Redesigning a minibinder against a rosid GH18 domain-containing protein

The chemical problem at this site was one of mixed character. The target, a GH18 domain-containing protein from rosids, offered helix, strand and loop side by side, with aromatic and aliphatic groups close to charged and polar ones. A partner for such a surface has to cover the greasy parts without stranding a charge or crowding a neighbor.

The target sequence was: MEFRSALSRTLFLLFIYTTNAANTKLFHEYIGAESDTIQLSDVPVNPEVEFHFILAFAIDYVSEDNPSPTSGKFNVFWETNHLIPSDIASFKQKHPKVKFAVSLGGDSIGRCKAFFDPKSTNSWVQNAISSLTGMIKEYHLNRIDIDYEHFKASPSVFADCIGAASNKAQEKQGNLICINSSV

The starting binder, 70 residues long, was: MKVRYSTEEAPRRLAAYRADPRLVVNPITTDAGDEIYFVASRDPERPDRPGRLLEIIVRAVDGTYPYVEL

Predicted structure:
């Protein structure tokens, strides 16, 4: 936590959430949104707290160089050289209270805003379940955070997409979708 | 099923949900200023864990509440 010096200007907000209990120590750390050299082994983890790493970001866009929406086919846009699946698995084995989430959306993709821009509700939901299920398995994730900031679809379309994906995920995987925001 | 809330009912429901320790309300704001409230169950012993999504309340920028049900 306190070892956050030397991070670049686009890295990062450390969130501390206490959602109901003054004595619950929950820490959130966004990682991977910047091309830097921070490794999981560099993060001091107190074994007495539940610490959440939030991998930032997975975005339903083709690439940073030619950003184009995919209607729910999520790709990984964090620094994969330092956040590989086997390191996450090993870290969780060594630190049983650590959890990992992926954050969907964020502000930008390459030189463009990252929009929630589905082609249709059906395509977004089918693609999101498919791509995110694979990502959860590959990266050993515990939850998914929704962090879209920009929208080309109505709030009702967004709600329909999230609701439908959440219902289908709950039928197969239990409660895997968590919408994380400030209280 | 989609149910439209009145401008009086929706704020009252949100206040009640925010006061309930077994619920959490997570807002998202769009570029246009719409607000989308995701109401989920919460285990008070594990408040950081995902719960079941129960209700989505949309507050449109015009002040109406076109509710969307799951």
């Amino acid at each position: 936590m306190e070892f956050r010096s030397a991070l670049s200007r686009t890295l990062f907000l450390l969130f501390i959430y206490t959602t109901n209990a003054a004595n619950t120590k929950l820490f959130h750390e966004y990682i991977g949104a910047e091309s830097d050299t921070i490794q999981l082994s560099d993060v001091p983890v107190n074994p007495e707290v539940e610490f959440h790493f939030i991998l930032a970001f997975a975005i339903d866009y083709v690439s940073e160089d030619n950003p184009s929406p995919t209607s729910g086919k999520f790709n990984v846009f964090w620094e994969t050289n330092h956040l590989i699946p086997s390191d996450i698995a090993s870290f969780k084995q060594k630190h049983p209270k650590v959890k990992f989430a992926v954050s969907l959306g964020g502000d930008s993709i390459g030189r463009c805003k990252a929009f929630f821009d589905p082609k249709s509700t059906n395509s977004w939901v089918q693609n999101a379940i498919s791509s995110l299920t694979g990502m959860i398995k590959e990266y050993h994730l515990n939850r998914i955070d929704i962090d879209y900031e920009h929208f080309k679809a109505s709030p009702s379309v967004f709600a329909d997409c999230i609701g439908a994906a959440s219902n289908k995920a709950q039928e197969k995987q239990g409660n895997l979708i968590c919408i994380n925001s400030s209280v | 099923m989609k149910v439209r809330y009145s401008t009086e009912e929706a704020p009252r429901r949100l206040a009640a949900y925010r006061a309930d320790p077994r619920l959490v309300v997570n807002p998202i704001t769009t570029d246009a200023g719409d607000e989308i409230y995701f109401v989920a169950s919460r285990d008070p012993e594990r408040p950081d864990r995902p719960g079941r999504l129960l209700e989505i309340i949309v507050r449109a920028v015009d002040g109406t509440y076109p509710y969307v049900e799951l």

Every structure and every binding outcome here was a computer prediction, and none was measured.

In the starting model, the binder's strands laid I28, T30, I36, F38, I56, V58 and V68 across a patch formed by the target's F151, P155, F158, A159, I162 and I179. A binder loop reached toward the target's E50 and R143. Each mutant was made from the running best and compared with it.

We begin with A60D, which ranked about level with the start. This binder loop position made no lasting contact with the target as either alanine or aspartate, so the new charge probably just faced water. Binder R52 picked up packing against target Q170, but the starting design remained the running best.

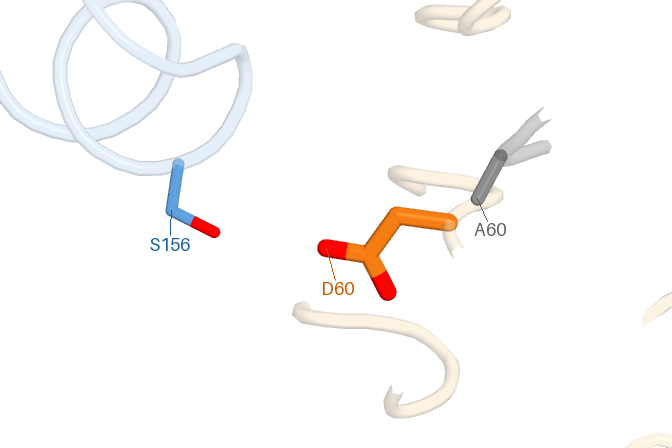
A60D near target S156, with the old side chain in gray, the new one in orange and the target in blue. These views use one predicted model apiece and draw its polar contacts as dashes; only those that persist from model to model count as bonds in the text.

I28N was predicted to impair binding. From the binder's first strand, the isoleucine had rested against the target's F151 and I179; with asparagine, the model could not place the binder reliably. An amide gives up favorable contact with water when buried, and these hydrocarbon side chains presumably offered nothing in return.

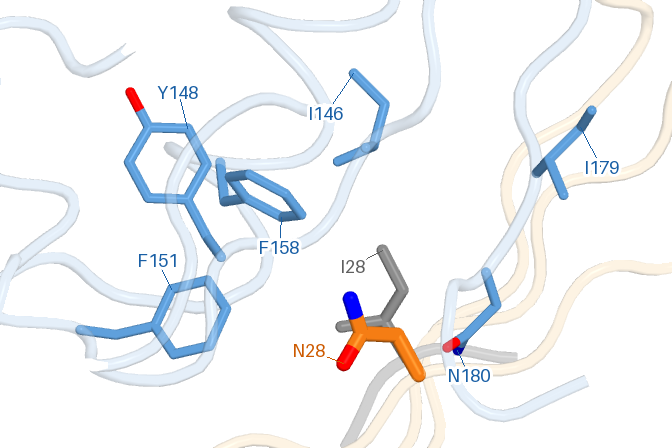
I28N among the target's I146, F151, F158 and I179.

I56Y was less likely to bind, by the model. The isoleucine, on the third strand, had lain against A159 of the target helix, and the tyrosine mutant gave no trustworthy arrangement of the complex. An alanine lets a partner come very close, so there may have been too little room for a ring.

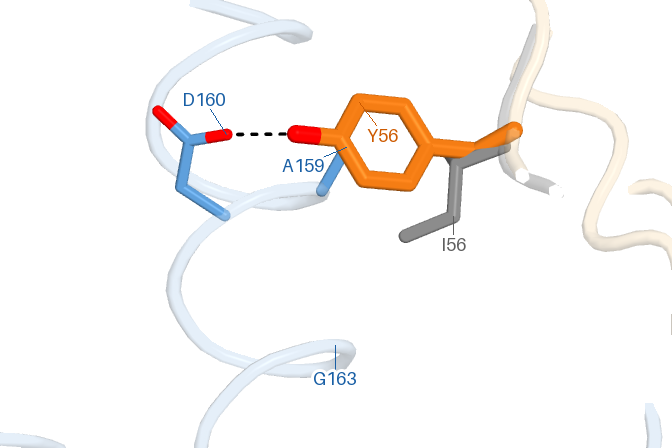
I56Y beside the target's A159, D160 and G163.

V68K left predicted binding essentially unchanged. The valine, on the fourth strand, had covered target S156 and A159, whereas the lysine only grazed D160. Those valine contacts seemed dispensable, and a nearby acid was not enough to make a positive charge pay off.

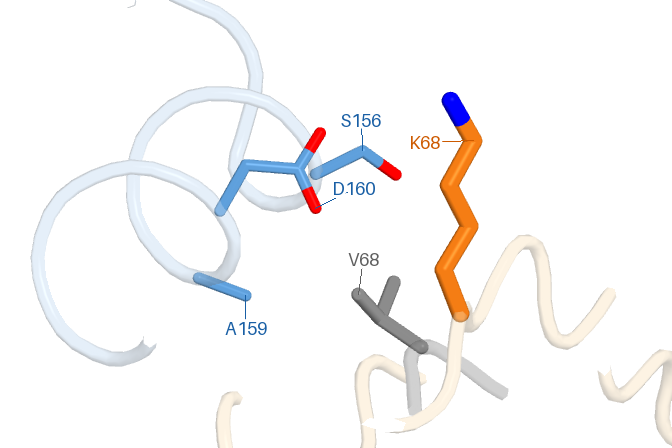
V68K with the target's S156, A159 and D160.

I56L also ranked much like the running best. Leucine met target A159 as isoleucine had, although the binder shifted its position. Set beside the tyrosine, this suggested that the spot accepted a differently shaped aliphatic group of the same size. The starting design was retained.

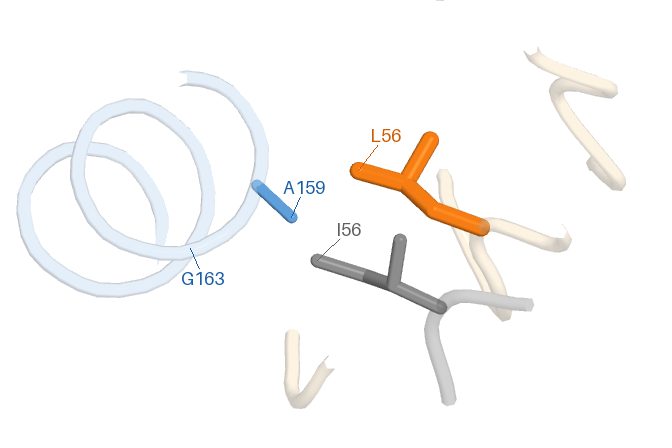
I56L next to the target's A159 and G163.

R46H/R49L was expected to be a much stronger binder. Both positions lay in the loop near the target's E50. Binder R46 had held no consistent contact, while the histidine settled against target L26 and E50. Binder R49 gave up a salt bridge to E50, and the leucine nestled against target L26 and R143.

Around them, binder D43 formed a salt bridge with target R143, binder P50 exchanged packing on R143 for a backbone hydrogen bond, and binder R52 leaned on target Q170. Removing two positive charges may have let the loop sit closer to the target's arginine, whose hydrocarbon stem can also pair with a leucine. Neither substitution could be credited alone, and both were carried forward in the new running best.

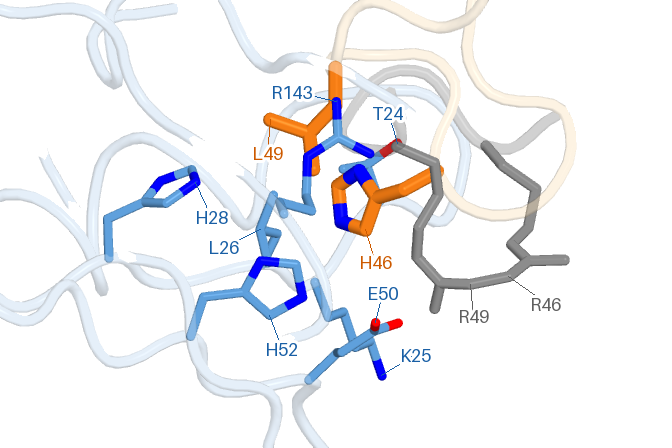
R46H/R49L near the target's L26, E50 and R143, with the old binder superimposed on the new pose.

T30W was predicted to weaken binding. The threonine, on the first strand, had touched target F151, and the tryptophan extended that contact to S154, P155 and F158. Binder L53 gained a backbone hydrogen bond to target Q170, but binder D31 lost its hydrogen bond to target H150. The bulky ring may have covered more surface at the price of displacing its neighbor.

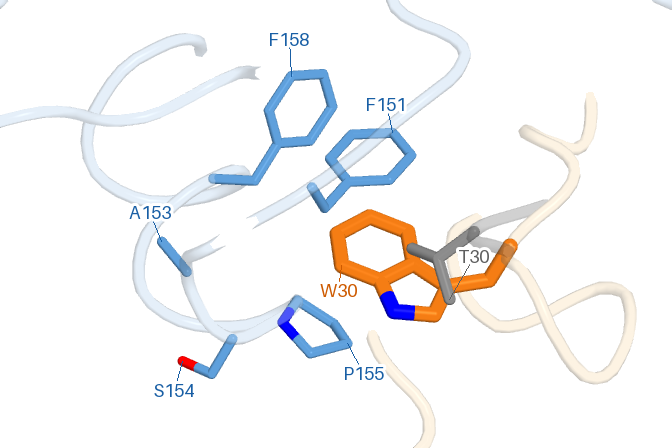
T30W with the target's F151, S154, P155 and F158.

G51M ranked lower than the running best. This loop glycine had only brushed target I177, while methionine lay against I177 and I179, and the binder moved. Binder F38 gained contacts with target I146 and N180, and binder R42 paired with target E50. However, binder D43 lost its salt bridge and L49 lost its hold on target L26 and R143. Making room for the side chain apparently unseated the loop.

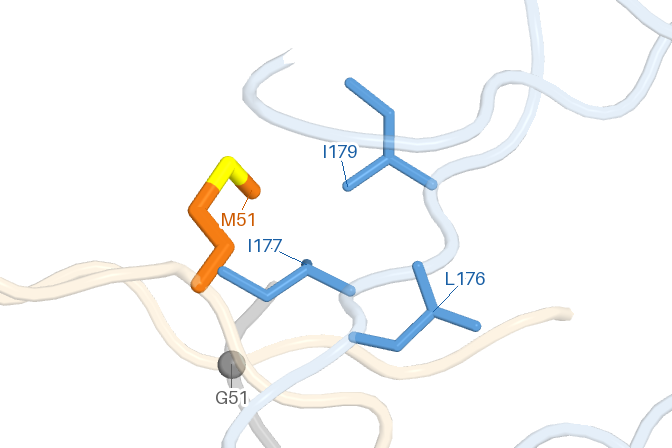
G51M beside the target's L176, I177 and I179.

N26V/D31S was far less likely to bind, by the model. Binder N26, on the first strand, had hydrogen-bonded to the backbone of target I179, and binder D31, in the following loop, had both hydrogen-bonded to and rested on target H150. Neither replacement kept a stable contact. Valine has no polar side-chain group and serine has less reach than aspartate, though the cost could not be divided between them.

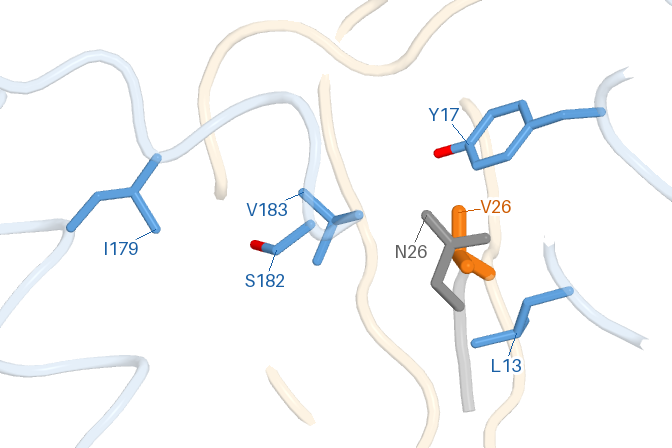
N26V, with target residues including I179, S182 and V183.

D34E/L49I was predicted to impair binding severely. On the second strand, glutamate touched target P155 just as aspartate had. In the loop, isoleucine kept the leucine's contacts with target L26 and R143 and added H52. The binder's L53 backbone bonded to target Q170, while its D31 again let go of target H150. That loss may have contributed, but the contacts did not explain so large a drop or identify the substitution responsible.

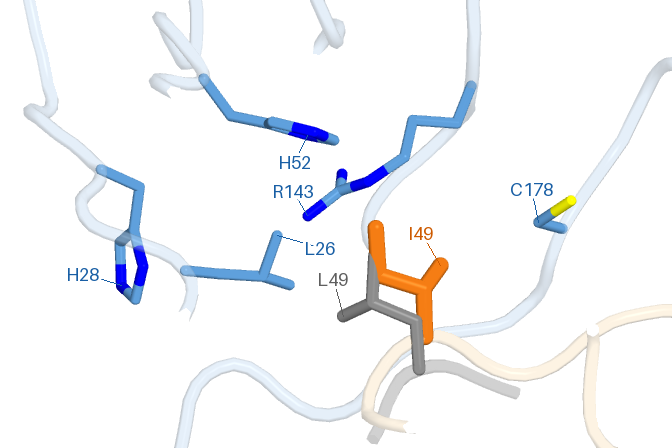
L49I among the target's L26, H28, H52 and R143.

L49F/I56V was expected to be a far weaker binder. Phenylalanine retained target L26 and R143 and also reached H28, I177 and I179, while valine still met target A159. No lost partner accounted for the result. The ring might have crowded the loop, or the smaller valine might have fitted loosely, but the pair could not tell us which.

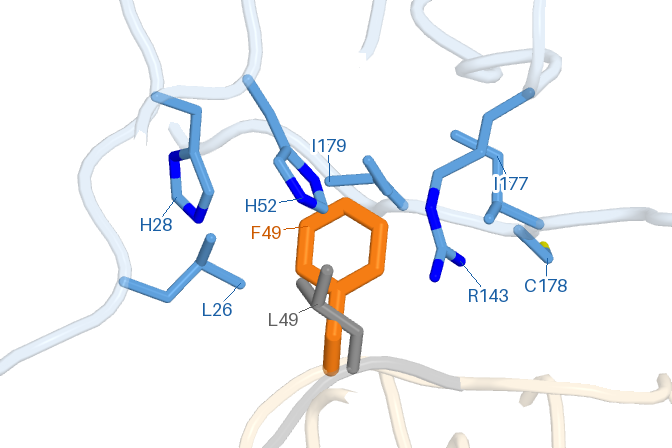
L49F surrounded by the target's L26, H28, R143, I177 and I179.

H46N made no appreciable difference to predicted binding. Where histidine had lain against target L26 and E50, asparagine hydrogen-bonded to E50. The ring therefore seemed unnecessary when another polar group could engage the acid. Histidine stayed in the running best.

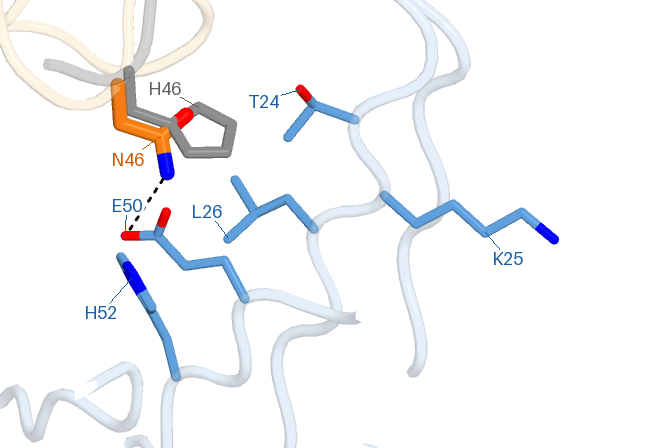
H46N near the target's L26 and E50.

T7V was predicted to improve binding. Neither threonine nor valine at this loop position had a regular partner on the target. Elsewhere, binder I56 gained contact with target I162, binder P66 with S156, and binder L70 with N167. Exchanging a hydroxyl for a methyl may have adjusted the binder's own packing and so its seating on the helix, though that was only an inference. T7V joined the running best.

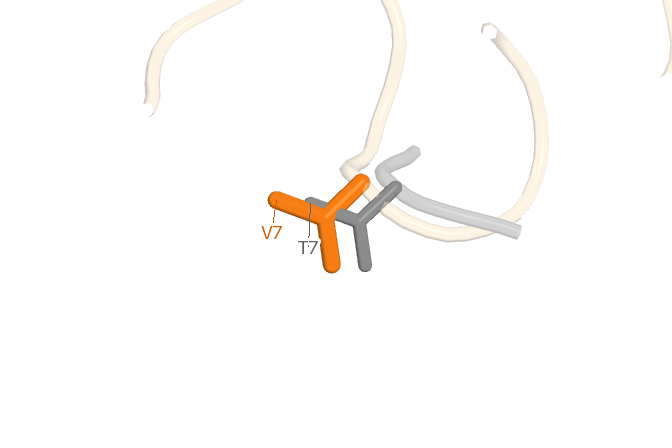
T7V, with no target residue near enough to be drawn.

G51N ranked far lower. In the running best, the glycine had no persistent target contact, and asparagine merely skimmed target Q170, I177 and C178. Binder E69 gained a backbone hydrogen bond to target D160, but binder I28 lost target F151, I56 lost I162, and P66 lost S156. Since greasy and polar replacements had both hurt, the loop probably needed glycine's small size or backbone freedom.

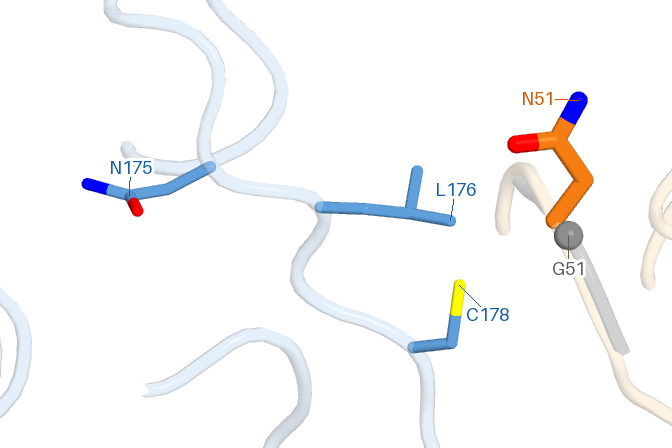
G51N beside the target's N175, L176 and C178.

L53K was predicted to weaken binding sharply. The leucine, in the same loop, had hydrogen-bonded through its backbone to target Q170, and with lysine the model found no dependable binding position. Lysine has the same backbone, so that bond alone was no explanation. Perhaps the leucine supported the loop's shape, or a charge was unwelcome near the target's hydrophobic patch.

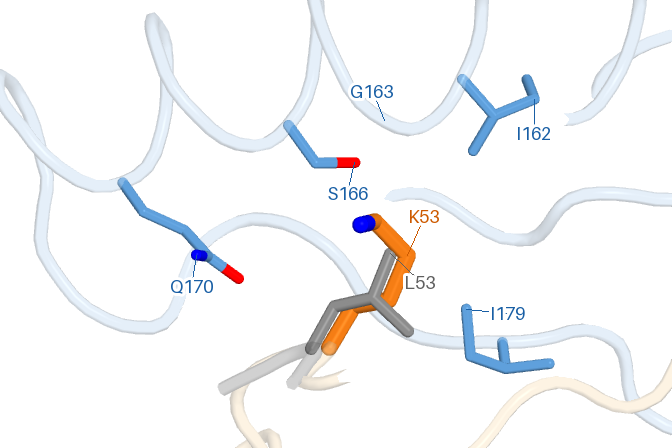
L53K near the target's I162, Q170 and I179, with the mutant superimposed on the earlier design's pose.

The best design overall was thus T7V/R46H/R49L, which ranked far above the start and had a confidently predicted interface.

Its sequence was: MKVRYSVEEAPRRLAAYRADPRLVVNPITTDAGDEIYFVASRDPEHPDLPGRLLEIIVRAVDGTYPYVEL

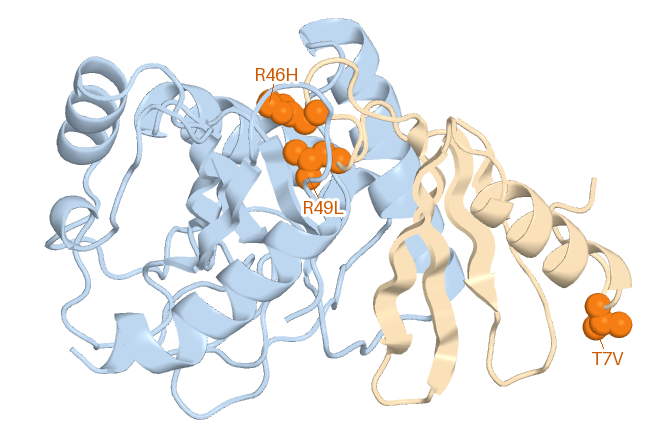
The final complex, with the target in pale blue, the binder in pale orange and the side chains changed from the start as orange spheres.

So what did this target want? The predictions favored a hydrophobic strand face, with binder I28, I36 and F38 gathered around target F158, and isoleucine or leucine at binder position 56 against target A159. At the rim, they favored a modest side chain at binder position 30 and keeping N26 and D31, although those two were only changed together.

In the binder's loop, the favored arrangement had histidine or asparagine at 46 facing target E50, leucine at 49 against target L26 and R143, D43 paired with R143, glycine at 51 and leucine at 53. Away from the interface, valine was preferred to threonine at 7, while positions 60 and 68 each tolerated a charge. The predictions argued against an amide at 28, lysine at 53, large rings at 30 or 56, and replacing G51, even where the new side chain touched more of the target.